The target is a carrier domain-containing protein from Amycolatopsis, or possibly just one domain of it. The site is a largely helical surface with adjoining loops, where exposed leucines and a phenylalanine lie among polar and charged side chains.

Target sequence: MSIDEFLEIVARECGLYLTQDDLRTDFDQLPRWDSFHLLKLLSAFEAATGRPLSATRFLESRSLADLHAQVGTTE

The binder is a 124-residue nanobody, numbered straight along its chain rather than by an antibody scheme.

Starting binder: QVQLQESGGGLVQTGGSLRLSCKASGRTSSIETVAWSRQAPGKQREFVASISWSNGDTYYSGSVKGRFTVSRDNAKETVYLQMNDLKPEDSAVYYCAALRRDPYGSRGRFDLYWGRGTQVTVSS

Co-folded model of the target and the binder:
Amino acid sequence: MSIDEFLEIVARECGLYLTQDDLRTDFDQLPRWDSFHLLKLLSAFEAATGRPLSATRFLESRSLADLHAQVGTTE
Amino acid sequence: QVQLQESGGGLVQTGGSLRLSCKASGRTSSIETVAWSRQAPGKQREFVASISWSNGDTYYSGSVKGRFTVSRDNAKETVYLQMNDLKPEDSAVYYCAALRRDPYGSRGRFDLYWGRGTQVTVSS
Repeated sequence: MSIDEFLEIVARECGLYLTQDDLRTDFDQLPRWDSFHLLKLLSAFEAATGRPLSATRFLESRSLADLHAQVGTTE
Repeated sequence: QVQLQESGGGLVQTGGSLRLSCKASGRTSSIETVAWSRQAPGKQREFVASISWSNGDTYYSGSVKGRFTVSRDNAKETVYLQMNDLKPEDSAVYYCAALRRDPYGSRGRFDLYWGRGTQVTVSS
């Protein structure tokens, strides 16, 4: 999944219009980011990739880059 | 710390219903989200449903949408999962999880607390 497609899904699901520079920002430094966003994205990325994702790995992520790595890897 | 206790699991026939409960105790004031996940033998733990602690918004995985309903009781600090039209593929250990922001925890992630799980078995 491309970074642009990833960020489009984030914007659609969370209403957050972020840039590539924001990918490495820790979640606790992103103003308006909350844990409900993680659950919405988990479901949206499962739909976009057509495969289940590990809820444990997803919920333990520290940044958007960690999430992108999980959805960008084909198993 | 936050402690989570699930209850309400059991054996049910296909097409049946169960209601799971997840009671939160301890330092619950900063909980942002409670989520239900499940894990079948040999599979990874997958998301089921979630509810926002502050405003009550809900979100469901595609596999359960329309059949499961998550709700909360603020007075009892309890989240429920109503499971209707159960199928054998819904058989799993169901876990609740609480996510809260902890200023003293690891930077960059929410504090994540899991319950011990409750077994749901759906017979054909």

At the outset, the binder's CDR1 hydrogen-bonds to target S35 and F36, its CDR2 lies against F36 and L39, and its CDR3 stretches from W33 to L59 and R62. Framework residues also reach target P52, S54 and A55. Each step makes one or more replacements in the parent, meaning the best design so far. Every structure and binding effect here is computed, not measured.

Would G108L+R109Q+L112F strengthen the binder's grip on the target? Prediction: no, it weakens it. In the parent's CDR3, G108 skims the surface around target D28, R109 rests against target R62, and L112 against target L59. The variant has no reliable pose, so its contacts can't be read and no single replacement can be blamed. The starting design remains the parent.

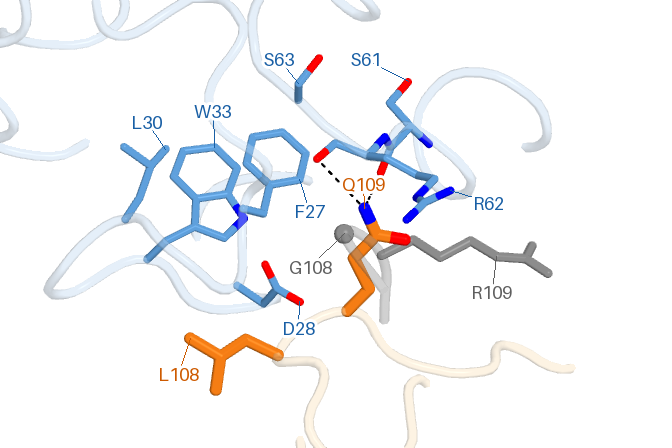
R109Q and G108L near target F27, D28 and R62, with old side chains in gray, new ones in orange and target residues in blue. Here and below, any dashes link polar atoms that lie close in one sampled model; a bond that most other predictions lack is treated as absent in the text.

What's the effect of L112G on binding? Prediction: negative. Binder L112 makes a leucine-to-leucine contact with target L59, and with glycine there the model can't place the binder confidently. Glycine removes the side chain and loosens the backbone, so the likely cost is lost hydrophobic cover for L59. The leucine stays.

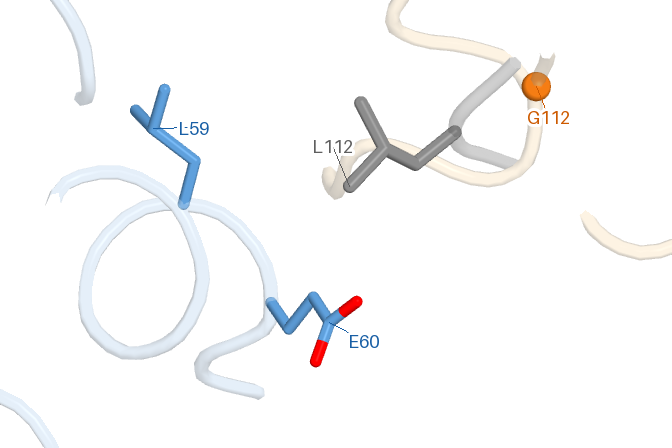
L112G beside target L59 and E60.

What is the net effect of giving the parent T33D? Prediction: a net loss in binding. In CDR1, T33 hydrogen-bonds to target S35 and the backbone of F36 while touching L39. The aspartate variant finds no dependable pose. Threonine offers a hydroxyl and a methyl in very little space, a combination that aspartate probably can't imitate. T33 is kept.

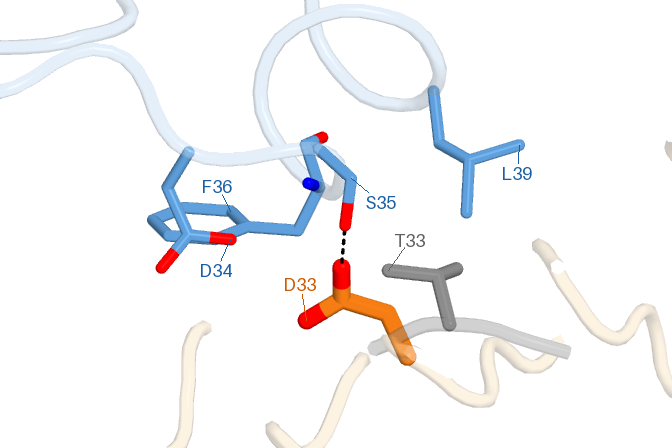
T33D with target D34, S35, F36 and L39.

Does Y59K+R107G impair binding? Prediction: yes, it does. Binder Y59, in CDR2, lies across target F36, K40 and S43, while CDR3's R107 only brushes target D28 and Q29. No convincing complex emerges. A lysine next to target K40 could be repelled, but the two replacements aren't tested separately, and neither is kept.

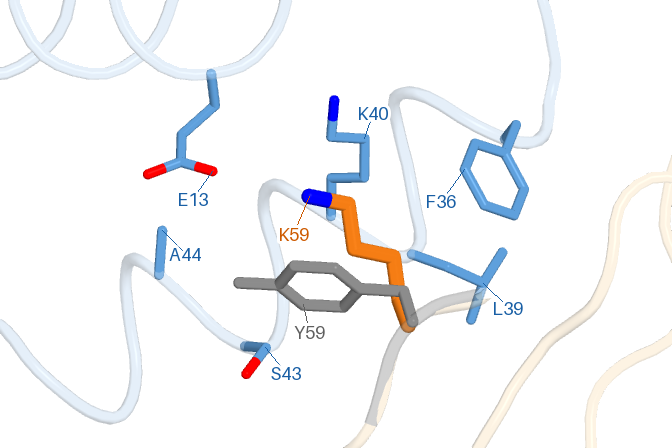
Y59K, laid onto the earlier design's pose, near target F36, K40 and S43.

Is E32Y+T33I better, worse or a tie? Prediction: worse. Binder E32 hydrogen-bonds to both the side chain and backbone of target S35, and T33 adds its own bonds to S35 and F36. The variant's placement is uncertain. Tyrosine is much bulkier than glutamate and isoleucine has no hydroxyl, so the pair plausibly dismantles this polar network. The parent stands.

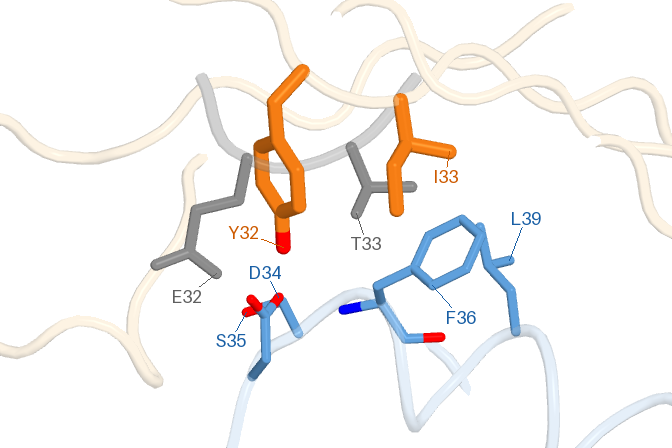
E32Y and T33I facing target D34, S35, F36 and L39.

Would S50R+F110T tighten the grip? Prediction: no, it loosens it. The small S50 in CDR2 sits against target L39, and F110 in CDR3 spreads over target W33, D34, S35 and L38. Without a trustworthy pose, crowding by the arginine and loss of the ring both remain possible causes. Both replacements are dropped.

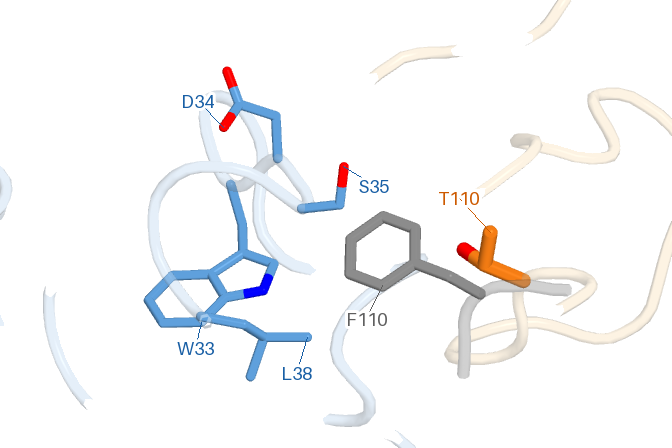
F110T, laid onto the earlier design's pose, with target W33, D34, S35 and L38.

How does S52R affect binding? Prediction: positive. Serine at this CDR2 position touches only target F36. Arginine keeps that contact and adds a salt bridge to target D34, which probably explains the gain: its long stem can lie against the ring while its charged tip reaches the carboxylate. Elsewhere, binder E32 now meets D34, G108 forms a backbone hydrogen bond with target F27, and F110 also touches F27. This variant becomes the parent.

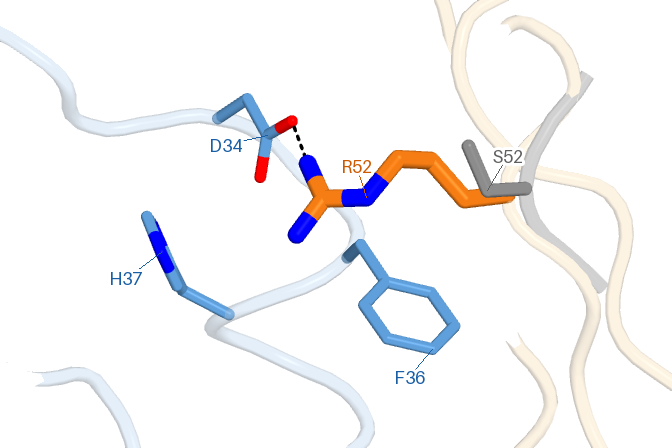
S52R with target D34, F36 and H37.

What is the net result of adding S54R? Prediction: essentially no effect on binding. Binder position 54 is also in CDR2, but neither serine nor arginine holds a lasting contact with the target there. An added charge apparently does little without a partner in reach. The parent keeps its serine.

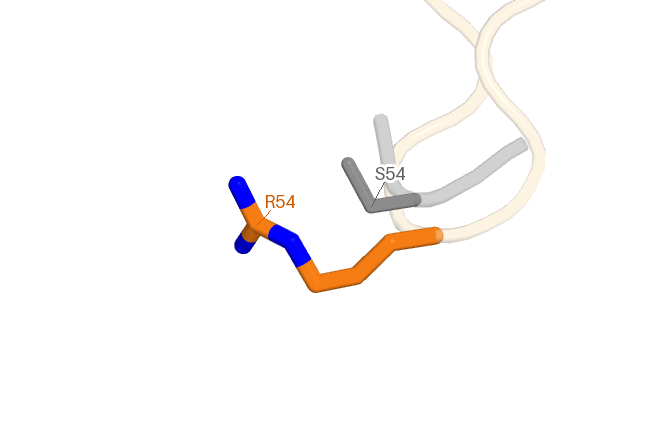
S54R, with no target residue close enough to be drawn.

Does T33Q harm binding? Prediction: yes, severely. The parent's T33 nestles against target S35, F36 and L39, hydrogen-bonding to the first two. Glutamine leaves the binder without a credible pose. It can form hydrogen bonds and carries no charge, so together with T33D this suggests that the position needs threonine's compact shape as well as its polarity. T33 stays.

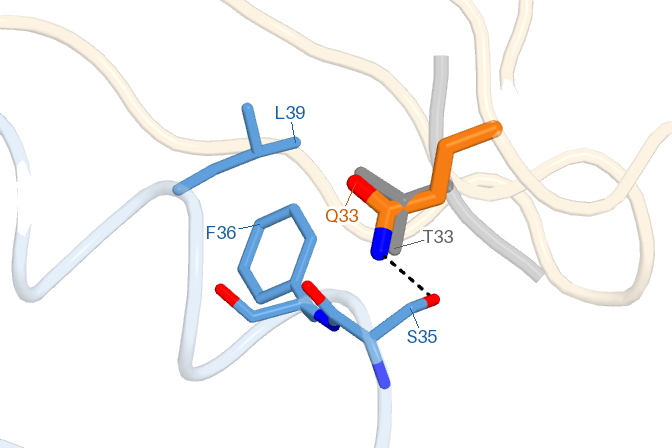
T33Q against target S35, F36 and L39.

How does I51Q+G108Y+F110I rate: better, worse or tie? Prediction: a tie. Binder position 51, in CDR2, only grazes target F36 either way. Y108 gives up glycine's backbone bond to target F27 and just brushes D28. I110 retains only S35 from the ring's broad patch but gains a backbone hydrogen bond to target R62, while binder R107 loses one. These CDR3 contacts seem to be negotiable. The parent is unchanged.

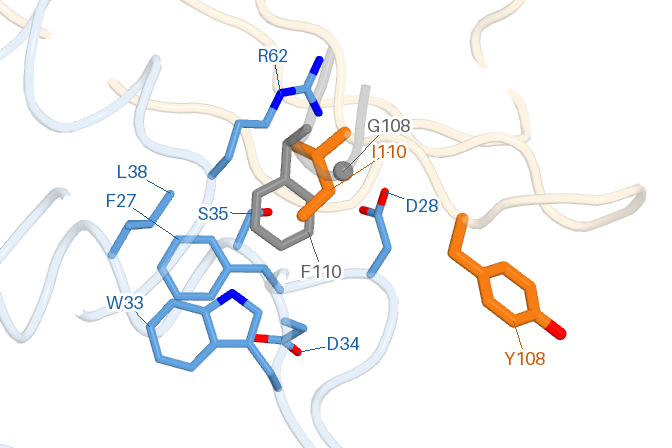
F110I and G108Y near target F27, D28, S35 and R62.

Would Y59V+G108Y strengthen the hold on the target? Prediction: yes, greatly. Binder V59 still touches target F36 and K40 but lets go of S43, and Y108 again trades the F27 bond for a glancing contact with D28. Binder Q44 regains its hydrogen bond to the backbone of target P52, while R107 loses its bond to R62 and F110 leaves F27.

The contacts don't readily explain so large a gain. A compact, nonpolar valine may seat better beside F36, but neither replacement is tested alone. Both go into the new parent.

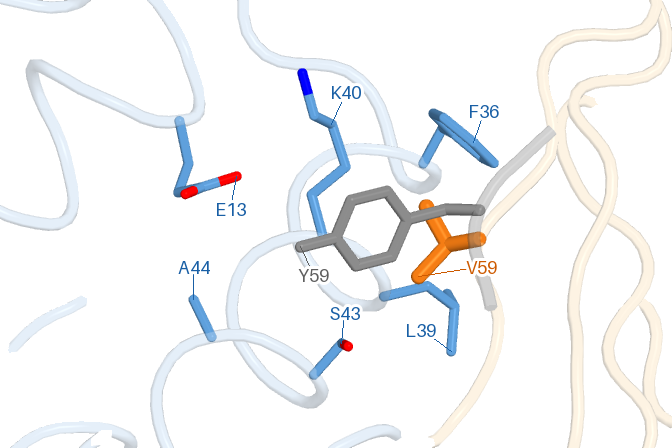
Y59V near target F36, L39, K40 and S43.

What's the effect of E32S+R52Y+R107S, in brief? Prediction: strongly negative. In the parent, E32 bonds to target S35, R52 pairs with D34 and leans on F36, and R107 hardly reaches D28. The variant can't be placed reliably. Tyrosine cannot form the salt bridge and serine may be too short to replace glutamate, though their shares of the loss are unknown. None of the three is kept.

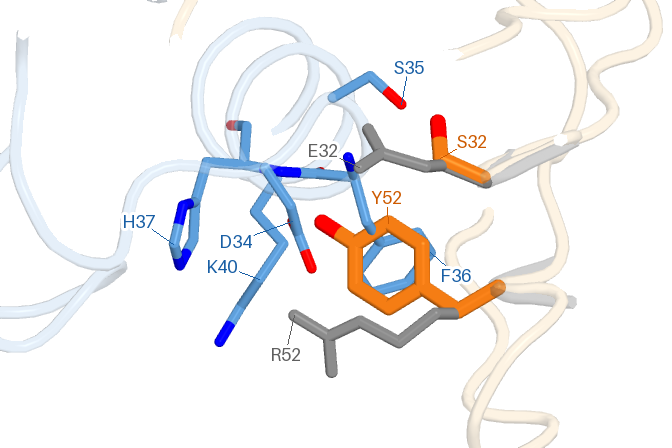
R52Y and E32S, laid onto the earlier design's pose, near target D34, S35 and F36.

Where does A35M leave binding on balance? Prediction: at a net loss. Binder A35, in CDR1, touches target L39, and methionine reaches both L39 and L59. That looks like a good hydrophobic match, but binder T33 loses L39 and Q44 loses target P52 and S54. The larger side chain seems to prop the surfaces apart, costing more than its new contact earns. Alanine stays.

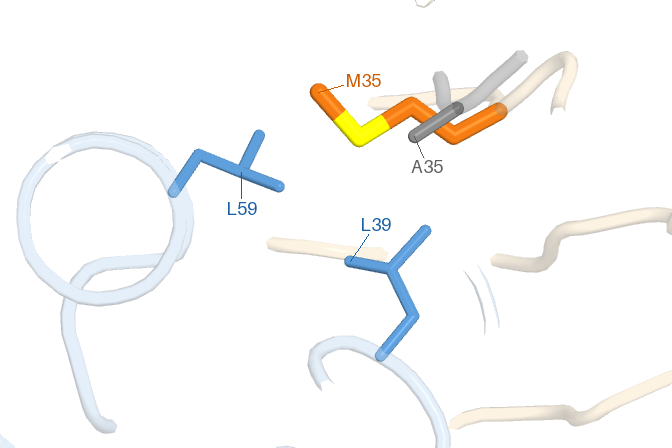
A35M with target L39 and L59.

Does S54R+N55G+F110P impair binding? Prediction: no, it improves it. Binder positions 54 and 55 have no persistent target contact before or after. P110 abandons the ring's contacts with target W33, D34 and S35 and only skims D28, so contacts don't account for the result. Glycine might ease the CDR2 turn, or proline might stiffen CDR3. S54R alone was predicted to be neutral in an earlier parent, and the other two are never isolated. All three are carried forward.

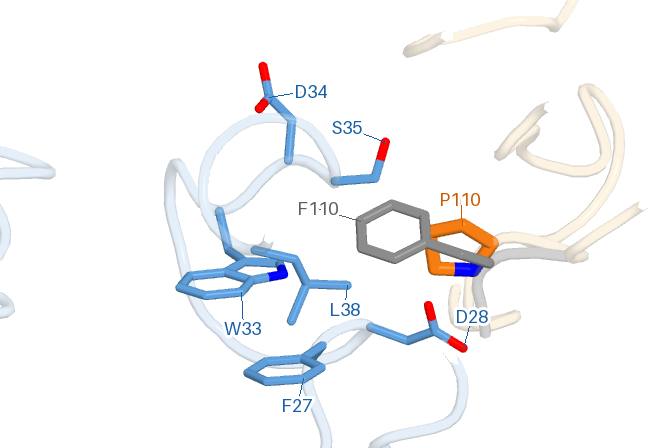
F110P near target D28, W33, D34 and S35.

Better, worse or tie for T33I+R52V+P110F? Prediction: much worse. Binder position 110, which scarcely touches target D28, gets its ring back, but T33 loses the hydroxyl it offers to target S35 and F36, and R52 loses the charge that pairs with D34. No reliable pose results. Removing two polar anchors is the likeliest cause, although this step can't separate the three replacements. The parent stands.

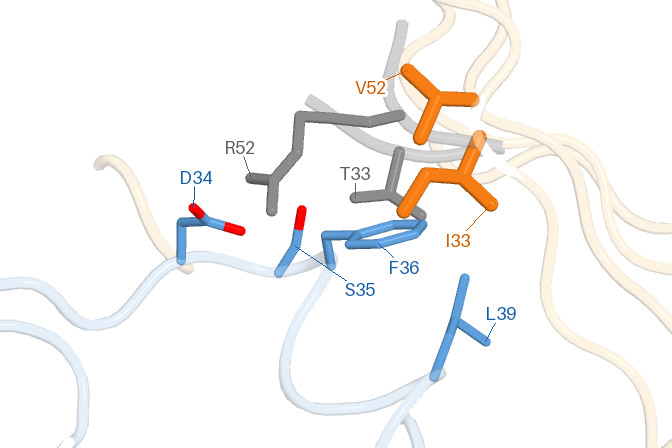
T33I and R52V with target D34, S35, F36 and L39.

Would S50N give a firmer grip? Prediction: no, a far weaker one. Asparagine touches target L39 just as serine does, and binder R107 gains contact with D28. However, binder E32 loses its bond to the backbone of target S35, while T33 loses its packing against S35 and its bond to the backbone of F36. Modest extra bulk over L39 seems enough to unseat CDR1, which would also fit the earlier variant containing S50R. Serine is retained.

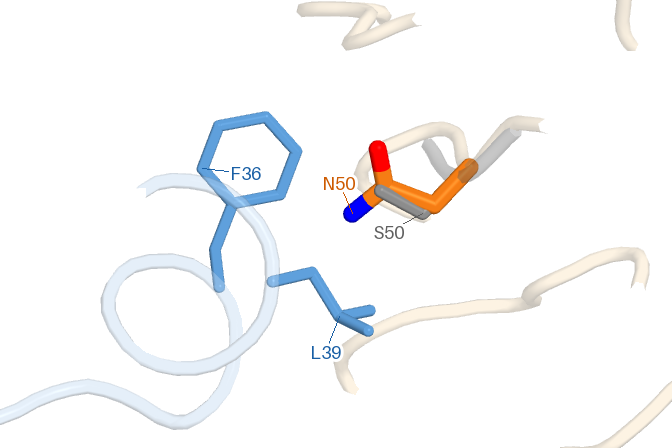
S50N beside target F36 and L39.

In short, what does E32R+L99V+R107G do to binding? Prediction: the effect is strongly negative. Binder E32 touches target D34 and bonds to S35, L99 in CDR3 spans S35 and L59, and R107 lies at the fringe near D28. The model offers no dependable complex. Arginine might seem a natural partner for D34, but it gives up the carboxylate that accepts hydrogen bonds from S35, and valine shortens the reach of position 99. Either could matter, and the whole set is discarded.

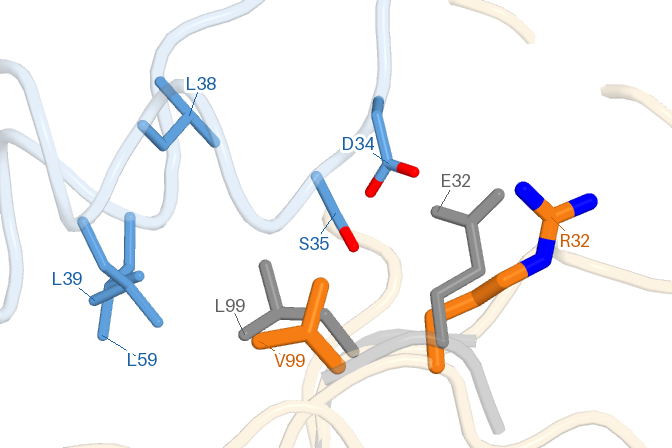
L99V and E32R near target D34, S35, L39 and L59.

What is the net effect of R101H? Prediction: next to none on binding. In the parent, this CDR3 arginine only grazes target D28. Histidine makes no steady contact, and binder V59 slips off target L39. Position 101 appears to contribute little in this pose, and the parent is kept.

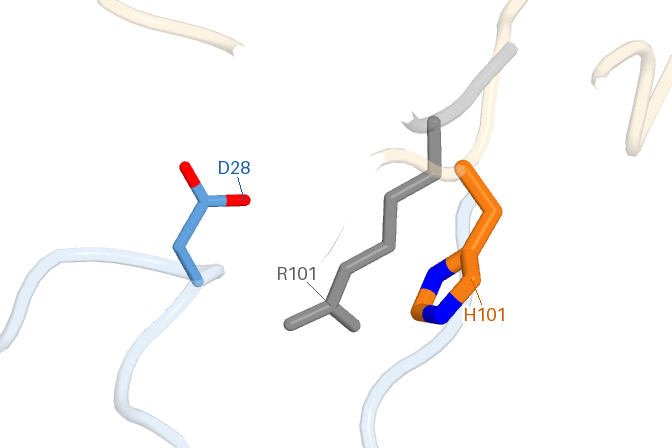
R101H with target D28.

The best design overall therefore carries S52R+S54R+N55G+Y59V+G108Y+F110P. It is predicted to bind far better than the starting design, with a confidently modelled interface.

Final binder: QVQLQESGGGLVQTGGSLRLSCKASGRTSSIETVAWSRQAPGKQREFVASIRWRGGDTVYSGSVKGRFTVSRDNAKETVYLQMNDLKPEDSAVYYCAALRRDPYGSRYRPDLYWGRGTQVTVSS

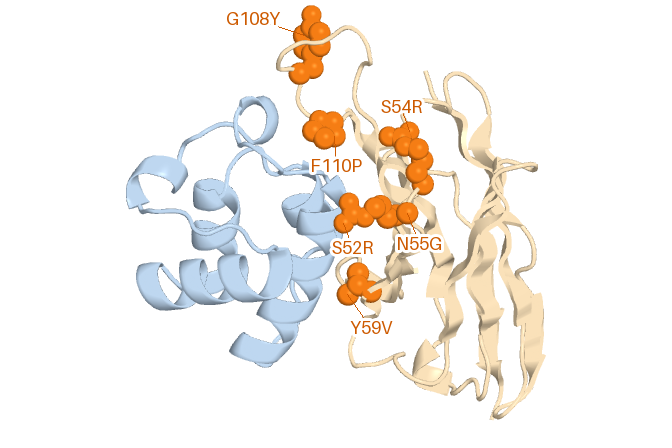
The whole final complex, with the target in pale blue, the binder in pale orange and side chains that differ from the start as orange spheres.

So what does this target want? The predictions favor a close polar fit around its D34, S35 and F36. That means a compact, hydroxyl-bearing threonine at binder position 33 and an arginine at 52 to pair with D34 while lying against F36. Glutamate at 32 completes the network, although it is only ever changed in combination.

Over target L39, the predictions favor small side chains at binder positions 35 and 50, alongside F47, with valine at 59 reaching F36, L39 and K40. Target L59 is best served by hydrophobic cover from binder L112, joined by L99 and W114. Framework Q44 and R45 hydrogen-bond to the backbone of target P52 and A55, though neither is varied here. Binder positions 54, 101, 108 and 110 look more forgiving, and can do without extensive contact.

The changes to avoid, by these predictions, are replacing T33, enlarging A35 or S50, stripping the side chain from L112 and giving up the salt bridge from R52. An extra contact seems worth having only if the rest of the interface stays seated.